Nanobody changes against a SpoVG family protein

How can one small binding surface satisfy positive charges, negative charges and greasy side chains that lie close together? A nanobody faces this problem on the strands and loops of a SpoVG family protein from an Eisenbacteria bacterium. All structures and binding outcomes here are computed predictions, and none has been measured.

Target sequence: MKITEIRMFLCDDTKLKATLSLTLEDQFVIKGIKVIEGRQGLFLAMPSRRKEDGTYEDICHPVNKETRDYFEQTVLEHYKERREGRGSGNRRPSEDDHSSPAPPA

Starting nanobody: QVQLVESGGGLVQPGGSLRLSCVDSRSDSDYLYENWYRQAPGKERELVAALYLEITTNYADSVKGRFTISRDNAKNTVYLQMRDLKPEDTAVYYCNLRPVDYRGPGPWGQGTQVTVSS

This is the structural model for those sequences.
């Protein structure tokens, strides 16, 4: 399962660093993913809902370590690039460079 | 192995205060969900307070304005501060934590008894 697009919105909060969506296989989008500052560093939180009993649960999540690590590595690398490039905004790939496609996630 | 230990309960008069503590022996974990529940004799266990990502809180209607959930990351401890206690708050109180690594919640601890009576 391949990440084909990330749309990320940076946040100015000590815990919530970004919200984002992932497009998978150019076919399916997951919205409401968060980049969180934890004690052990940054991690991803999947979209969550409040249940009728007042607790919270993930709407969706990776079911194995390899997928979880792939999602985290891909998203957190993108987050770091966005933070380093903050202020330049989102840019489409240059039209003058046909051999430089967007890297896969 | 995951081991949750609740403490801080006791006997208190109506209107009194207690602060419950929940300690997880897995001191290096981050948590998605951190919850306090209670169970009175002959009743179902019910949610008292929920903390999501250390950001968002939710409380049972019966305790809103009187109870506060919080976390101390330096001590790896979750607290339930209870104020203006009432006889209907009498129960065994339990914490339950869901770590970020999706291992699922561990077993329930023994809980800590809170008794509110004159």
């Amino acid at each position: 399962m391949k990440i084909t697009e990330i749309r990320m919105f940076l946040c100015d909060d000590t815990k919530l660093k970004a919200t984002l969506s992932l497009t998978l296989e150019d076919q399916f989008v997951i919205k409401g993913i968060k980049v969180i500052e934890g004690r052990q560093g940054l991690f991803l939180a999947m979209p969550s809902r409040r249940k009728e009993d007042g607790t919270y649960e993930d709407i969706c999540h990776p079911v194995n370590k390899e997928t979880r690590d792939y999602f985290e590595q891909t998203v957190l690398e993108h987050y770091k690039e966005r933070r380093e490039g903050r202020g330049s905004g989102n840019r489409r790939p240059s039209e003058d460079d046909h051999s430089s496609p967007a890297p896969p996630a | 192995q995951v081991q949750l230990v609740e403490s801080g309960g006791g006997l208190v008069q109506p209107g009194g205060s207690l602060r419950l503590s929940c300690v997880d022996s897995r001191s290096d974990s981050d948590y998605l969900y951190e919850n306090w529940y209670r169970q009175a004799p002959g009743k179902e266990r019910e949610l008292v307070a929920a903390l999501y990502l250390e950001i968002t809180t939710n409380y049972a209607d019966s305790v809103k304005g009187r109870f506060t959930i919080s976390r101390d990351n330096a001590k790896n401890t979750v607290y339930l501060q209870m104020r203006d206690l009432k006889p209907e708050d009498t129960a065994v109180y339990y914490c339950n934590l869901r770590p970020v690594d999706y291992r699922g919640p561990g077993p329930w601890g023994q809980g800590t008894q809170v008794t509110v009576s004159s």

Numbering is sequential along each chain, not by an antibody scheme, and residues belong to the nanobody unless marked as the target's. Each mutant is made from and compared with the running best, initially the starting nanobody.

1. Would p.Asp101Asn/p.Arg103Tyr be expected to raise or lower binding? Raise it, most likely. In CDR3, Arg103 has no steady contact, whereas Tyr103 hydrogen-bonds to target Asp58 and lies against target His61. Asn101 rests on target Arg68, which Asp101 only grazes, and Arg98 gains a salt bridge to target Asp58. The new contacts plausibly explain the gain, though neither change is isolated. Both enter the running best.

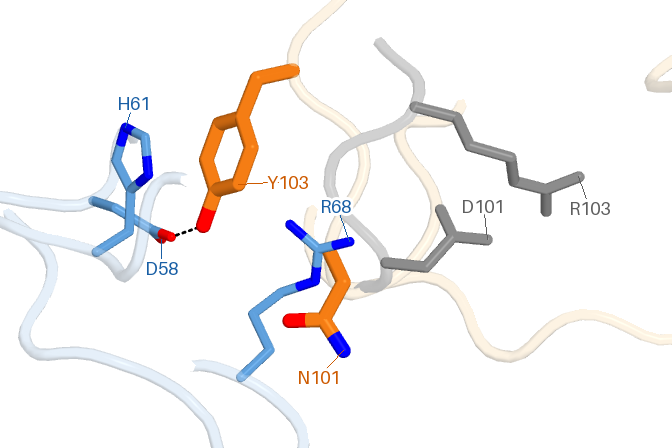
Changes p.Asp101Asn/p.Arg103Tyr near target Asp58, His61 and Arg68, with the old binder laid onto the new pose, old side chains gray, new ones orange and target residues blue. Dashes in these pictures mark polar contacts in a single prediction; the text goes by what most predictions agree on, which may be fewer bonds.

2. Does p.Tyr33Gln/p.Glu54Gly leave predicted affinity intact? Yes, it is about the same. Tyr33 in CDR1 hydrogen-bonds to target Ser48 and Asp58; Gln33 instead bonds to the backbone of target Tyr56. In CDR2, Gly54 trades a salt bridge to target Lys15 for a backbone hydrogen bond. Substitute bonds, including one from Tyr52 to target Ser48, may offset the losses. The running best stays.

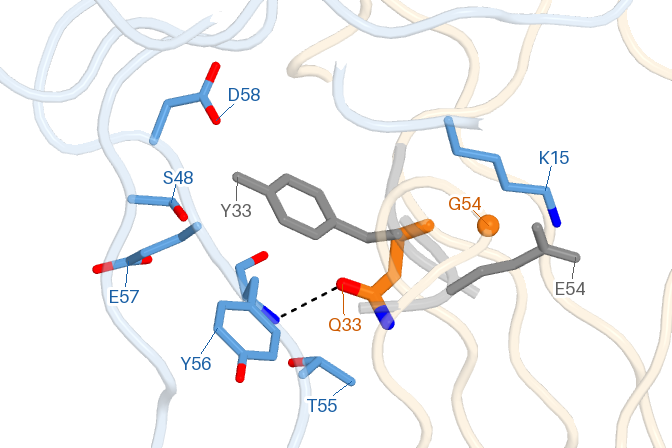
Changes p.Tyr33Gln/p.Glu54Gly with target Lys15, Ser48, Tyr56 and Asp58.

3. Does p.Thr57Pro/p.Pro99Arg/p.Val100Leu hurt predicted binding? Yes, badly. Position 57 in CDR2 still only brushes target Tyr56, position 99 in CDR3 still lacks a steady partner, and Leu100 meets target Phe43 as valine does. Asp28 loses its salt bridge to target Arg39, but the contacts hardly explain so large a drop. Adding one proline and removing another may disturb the loops. The mutant is dropped.

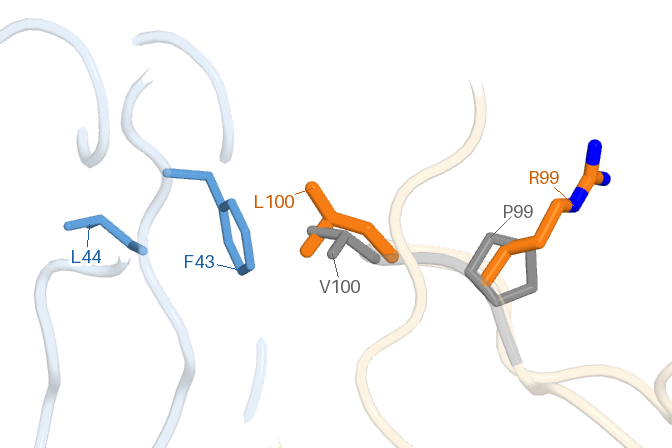
Changes p.Pro99Arg/p.Val100Leu with target Phe43 and Leu44.

4. Is p.Asp28Ala/p.Tyr52Ser/p.Glu54Asp modelled as a stronger or weaker binder than the running best? A far weaker one, with no reliable placement on the target. Alanine cannot keep the CDR1 salt bridge from Asp28 to target Arg39. Serine lacks the CDR2 ring that covers target Ser48 and Tyr56, and aspartate shortens the reach toward target Lys15. Any of these could contribute, and none is kept.

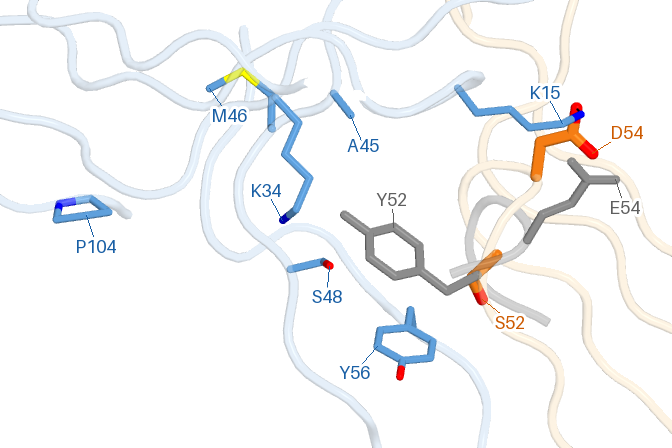
Changes p.Tyr52Ser/p.Glu54Asp with target Lys15, Lys34, Ser48 and Tyr56.

5. Would p.Ile55Phe/p.Arg98Tyr/p.Asn101Arg be expected to raise or lower binding? Neither; it likely stays about level. Ile55 in CDR2 skims target Leu16, while Phe55 sits against target Ile36. Arg101 forms a salt bridge to target Glu72 but approaches the like charge of target Arg68. Tyr98 gives up the bridge to target Asp58, and Tyr103 loses its bond there. Gains and losses seem to cancel, and the running best stays.

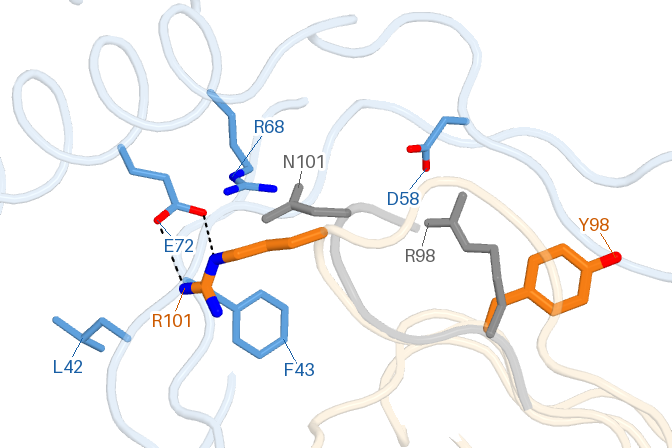
Changes p.Arg98Tyr/p.Asn101Arg with target Asp58, Arg68 and Glu72.

6. Does p.Ala50Phe/p.Tyr103His leave predicted affinity intact? No, it drops steeply, and no trustworthy complex emerges. Ala50 in CDR2 already touches target Tyr56, so phenylalanine may crowd that ring. The shorter histidine may also fail to match Tyr103's contacts with target Asp58 and His61. Both changes are discarded.

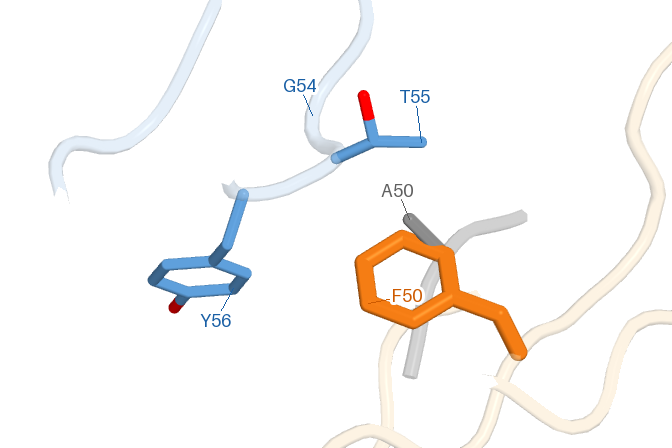
Change p.Ala50Phe with target Gly54, Thr55 and Tyr56.

7. Does p.Tyr33Met/p.Tyr52Asn hurt predicted binding? Yes, severely, leaving the binder's position uncertain. Both tyrosines lie against target Ser48 and Tyr56, with Tyr33 hydrogen-bonding to target Asp58 and Tyr52 to target Lys34. Removing both rings probably strips away too much flat packing surface, along with their hydroxyls. The running best stays.

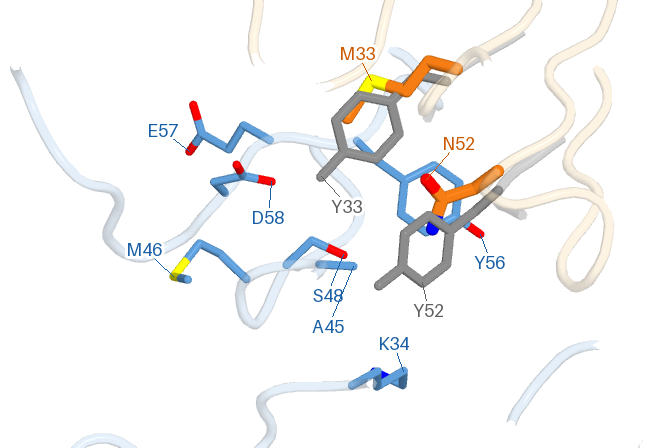
Changes p.Tyr33Met/p.Tyr52Asn with target Lys34, Ser48, Tyr56 and Asp58.

8. Is p.Leu53Met/p.Thr56Asn modelled as stronger or weaker than the running best? Weaker. In CDR2, Leu53 touches target Ile36 and Phe43; methionine keeps the former but swaps the latter for target Lys34. Asn56 hardly reaches target Tyr56, on which threonine rests, and Asn58 loses that contact too. Thinner coverage of these two target rings may be the cost. Neither change is kept.

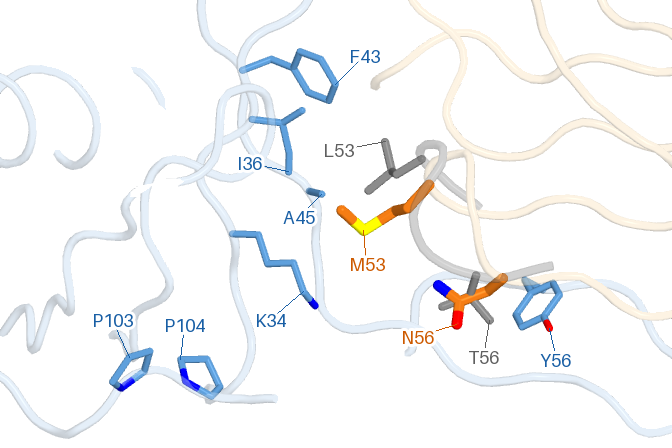
Changes p.Leu53Met/p.Thr56Asn with target Lys34, Ile36, Phe43 and Tyr56.

9. Would p.Asp30Arg/p.Thr57Val/p.Asn101Gln be expected to raise or lower binding? Lower it greatly, with no dependable binding mode. Asp30 in CDR1 nestles against target Gly38, Arg39 and Phe43 and hydrogen-bonds to that loop's backbone. Arginine here would put a long, positive side chain beside target Arg39. That seems likelier to matter than the milder changes near target Tyr56 and Arg68, though it is not isolated. The mutant is dropped.

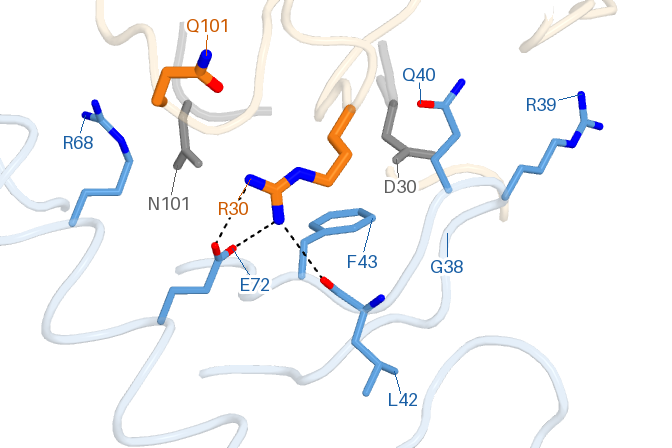
Changes p.Asp30Arg/p.Asn101Gln with target Arg39, Phe43 and Arg68.

10. Does p.Ser29Arg/p.Tyr33Trp/p.Arg98Val leave predicted affinity intact? No, it falls sharply, and the binder cannot be placed with confidence. Ser29 in CDR1 grazes target Arg39, which could repel an arginine. Tryptophan lacks Tyr33's hydroxyl and valine lacks Arg98's charge, so target Asp58 may lose two partners at once. The running best stays.

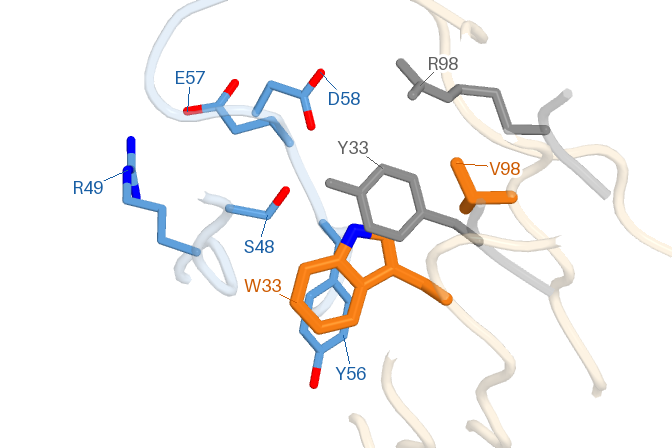
Changes p.Tyr33Trp/p.Arg98Val with target Ser48, Tyr56 and Asp58.

11. Does p.Asp28Glu/p.Tyr33Val/p.Asn58Tyr hurt predicted binding? Yes, greatly. Glu28 keeps the charge but loses aspartate's bonds to target Arg39 and Gln40, suggesting that length matters. Val33 touches only target Tyr56. Tyr58 in CDR2 lies against target Arg50 and Gly54 without asparagine's hydrogen bonds to them. Polar contacts thus fail at three places, a plausible cause, and nothing is carried forward.

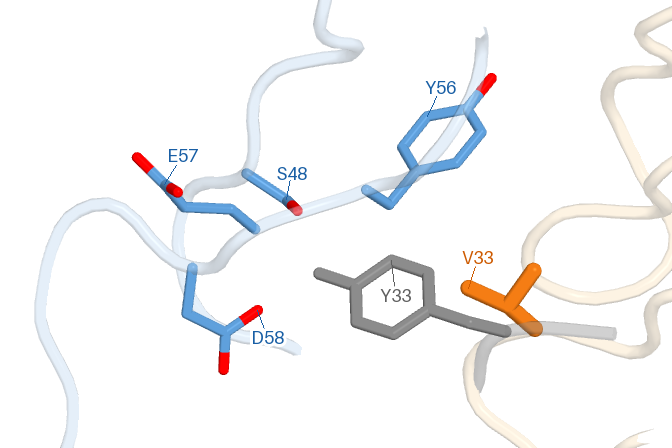
Change p.Tyr33Val with target Ser48, Tyr56, Glu57 and Asp58.

12. Is p.Asp28Glu/p.Tyr52Thr/p.Val100Ile modelled as stronger or weaker than the running best? Much weaker, with no credible docked arrangement. Glu28 may again miss target Arg39, and isoleucine adds bulk beside target Phe43. Threonine cannot span target Lys34, Ser48 and Tyr56 as Tyr52 does. Mutants 4 and 7 also lose both this ring and a reliable complex, which implicates Tyr52, although it never changes alone. The mutant is dropped.

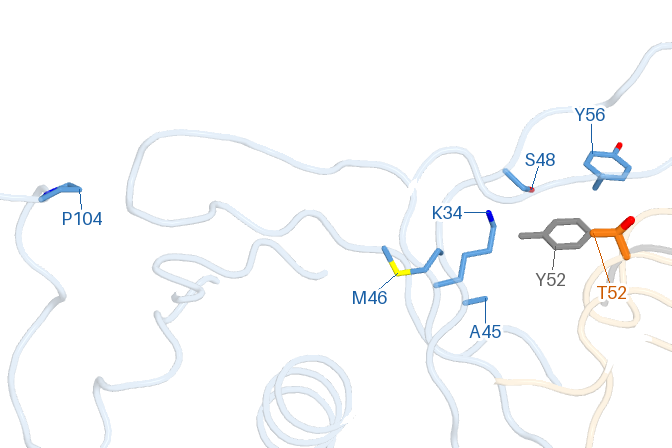
Change p.Tyr52Thr with target Lys34, Ser48 and Tyr56.

13. Would p.Asp30Lys/p.Tyr103His be expected to raise or lower binding? Lower it markedly, and the complex is again unresolved. Lysine replaces an acid with a positive charge beside target Arg39, echoing mutant 9. Histidine replaces the tyrosine at target Asp58 and His61, echoing mutant 6. Either or both could be responsible. The running best stays.

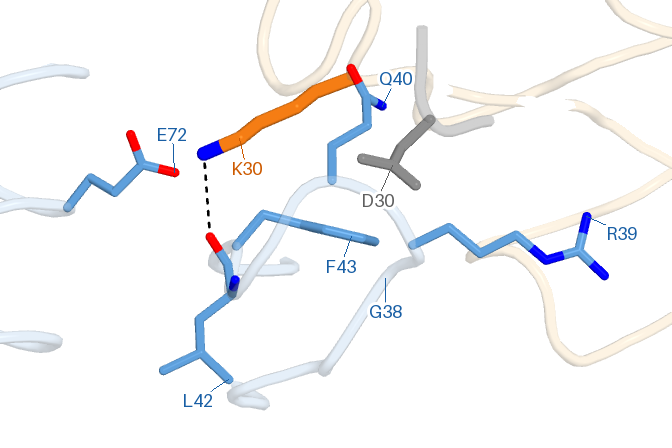
Change p.Asp30Lys with target Gly38, Arg39, Gln40 and Phe43.

14. Does p.Tyr33Asp/p.Tyr103Trp leave predicted affinity intact? No, it drops. Asp33 only skims target Tyr56 and brings a negative charge toward an acidic stretch of the target. Trp103 leaves target Asp58 and His61 and merely brushes target Arg68. Losing both tyrosine bonds to target Asp58, plus Asp28's bridge to target Arg39, probably accounts for the decline. Neither change is kept.

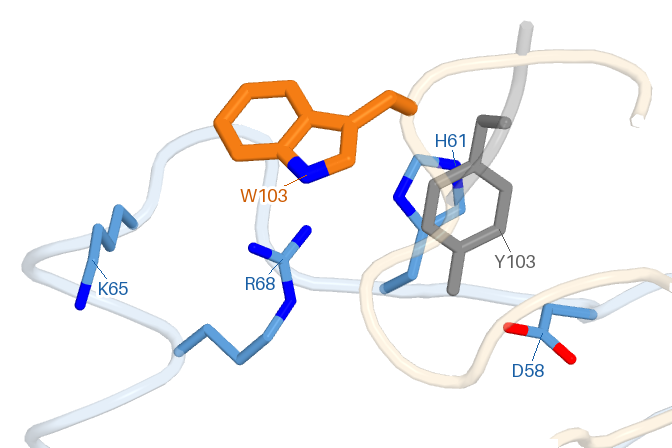
Change p.Tyr103Trp with target Asp58, His61 and Arg68.

15. Does p.Leu53Ala/p.Glu54Leu/p.Thr56Trp hurt predicted binding? No, it helps. Ala53 keeps target Ile36 but releases target Phe43, which Leu54 now covers in place of glutamate's bridge to target Lys15. Trp56 leaves target Tyr56 and spreads across target Leu16, Lys34, Ser100 and Ala102. Tyr52 gains contacts with target Ala45 and Met46, though Tyr103 loses its bond to target Asp58. Broader nonpolar packing probably outweighs the lost polar bonds, and all three changes enter the running best together.

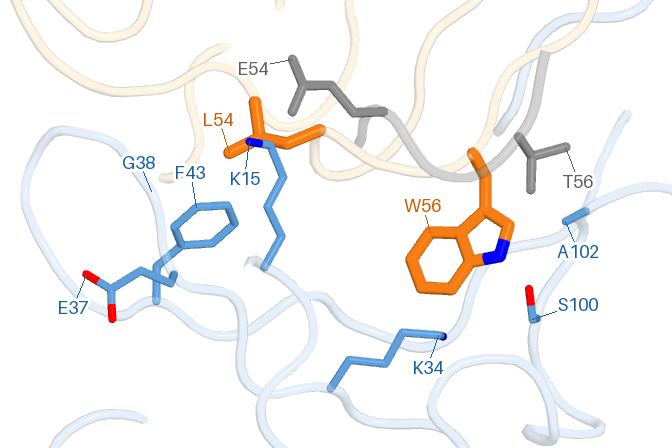
Changes p.Glu54Leu/p.Thr56Trp with target Lys15, Lys34, Phe43, Ser100 and Ala102.

16. Is p.Ala50Val/p.Ala53Leu/p.Asn101Gly modelled as stronger or weaker than the running best? Far weaker. Val50 still touches target Tyr56, and Leu53 reaches target Phe43 and Ala45 as well as Ile36. However, Gly101 loses the backbone hydrogen bond to target Arg68, Leu32 leaves target Ala45, and Tyr33 loses its bond to the backbone of target Asp58. Added bulk may shift the binder, while glycine may loosen CDR3. The running best stays.

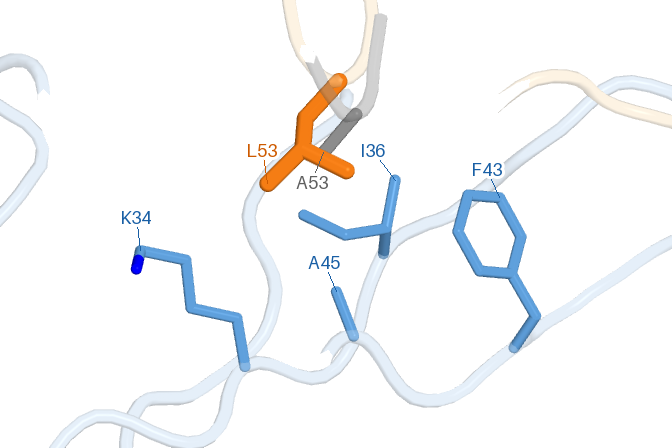
Change p.Ala53Leu with target Ile36, Phe43 and Ala45.

The overall best is mutant 15, which carries p.Leu53Ala/p.Glu54Leu/p.Thr56Trp/p.Asp101Asn/p.Arg103Tyr. It is predicted to bind far better than the start, with a confidently modelled interface.

Final nanobody: QVQLVESGGGLVQPGGSLRLSCVDSRSDSDYLYENWYRQAPGKERELVAALYALIWTNYADSVKGRFTISRDNAKNTVYLQMRDLKPEDTAVYYCNLRPVNYYGPGPWGQGTQVTVSS

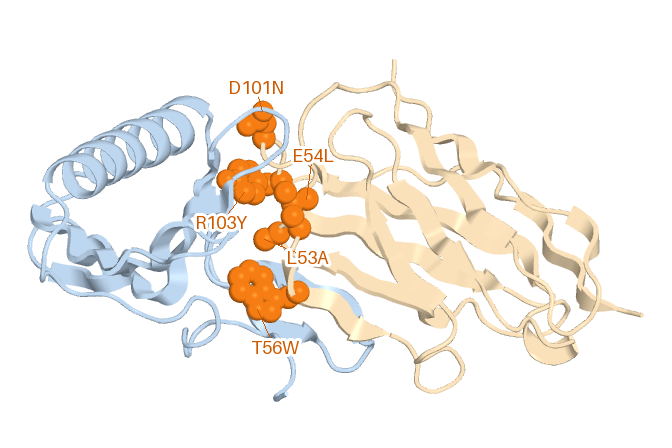
The final complex, target pale blue and binder pale orange, with side chains that differ from the start as orange spheres.

What does this target want from a binder? Since every mutant combines changes, the lessons for single positions are inferences. The predictions favor short acids at 28 and 30 against the target's Arg39 loop, and tyrosines at 33 and 52 along target Ser48 and Tyr56, although glutamine at 33 is tolerated in one combination. They favor a small Ala50, a hydrogen-bonding Asn58 at target Arg50, and Asn101 with Tyr103 near target His61 and Arg68. They also favor Ala53, Leu54 and Trp56 as a nonpolar set covering target Ile36, Phe43 and Leu16, while the salt bridge to target Lys15 appears dispensable. They argue against positive charges at 29 or 30, extra bulk at 50, losing the ring at 52, histidine or tryptophan at 103, and reshuffling loop prolines.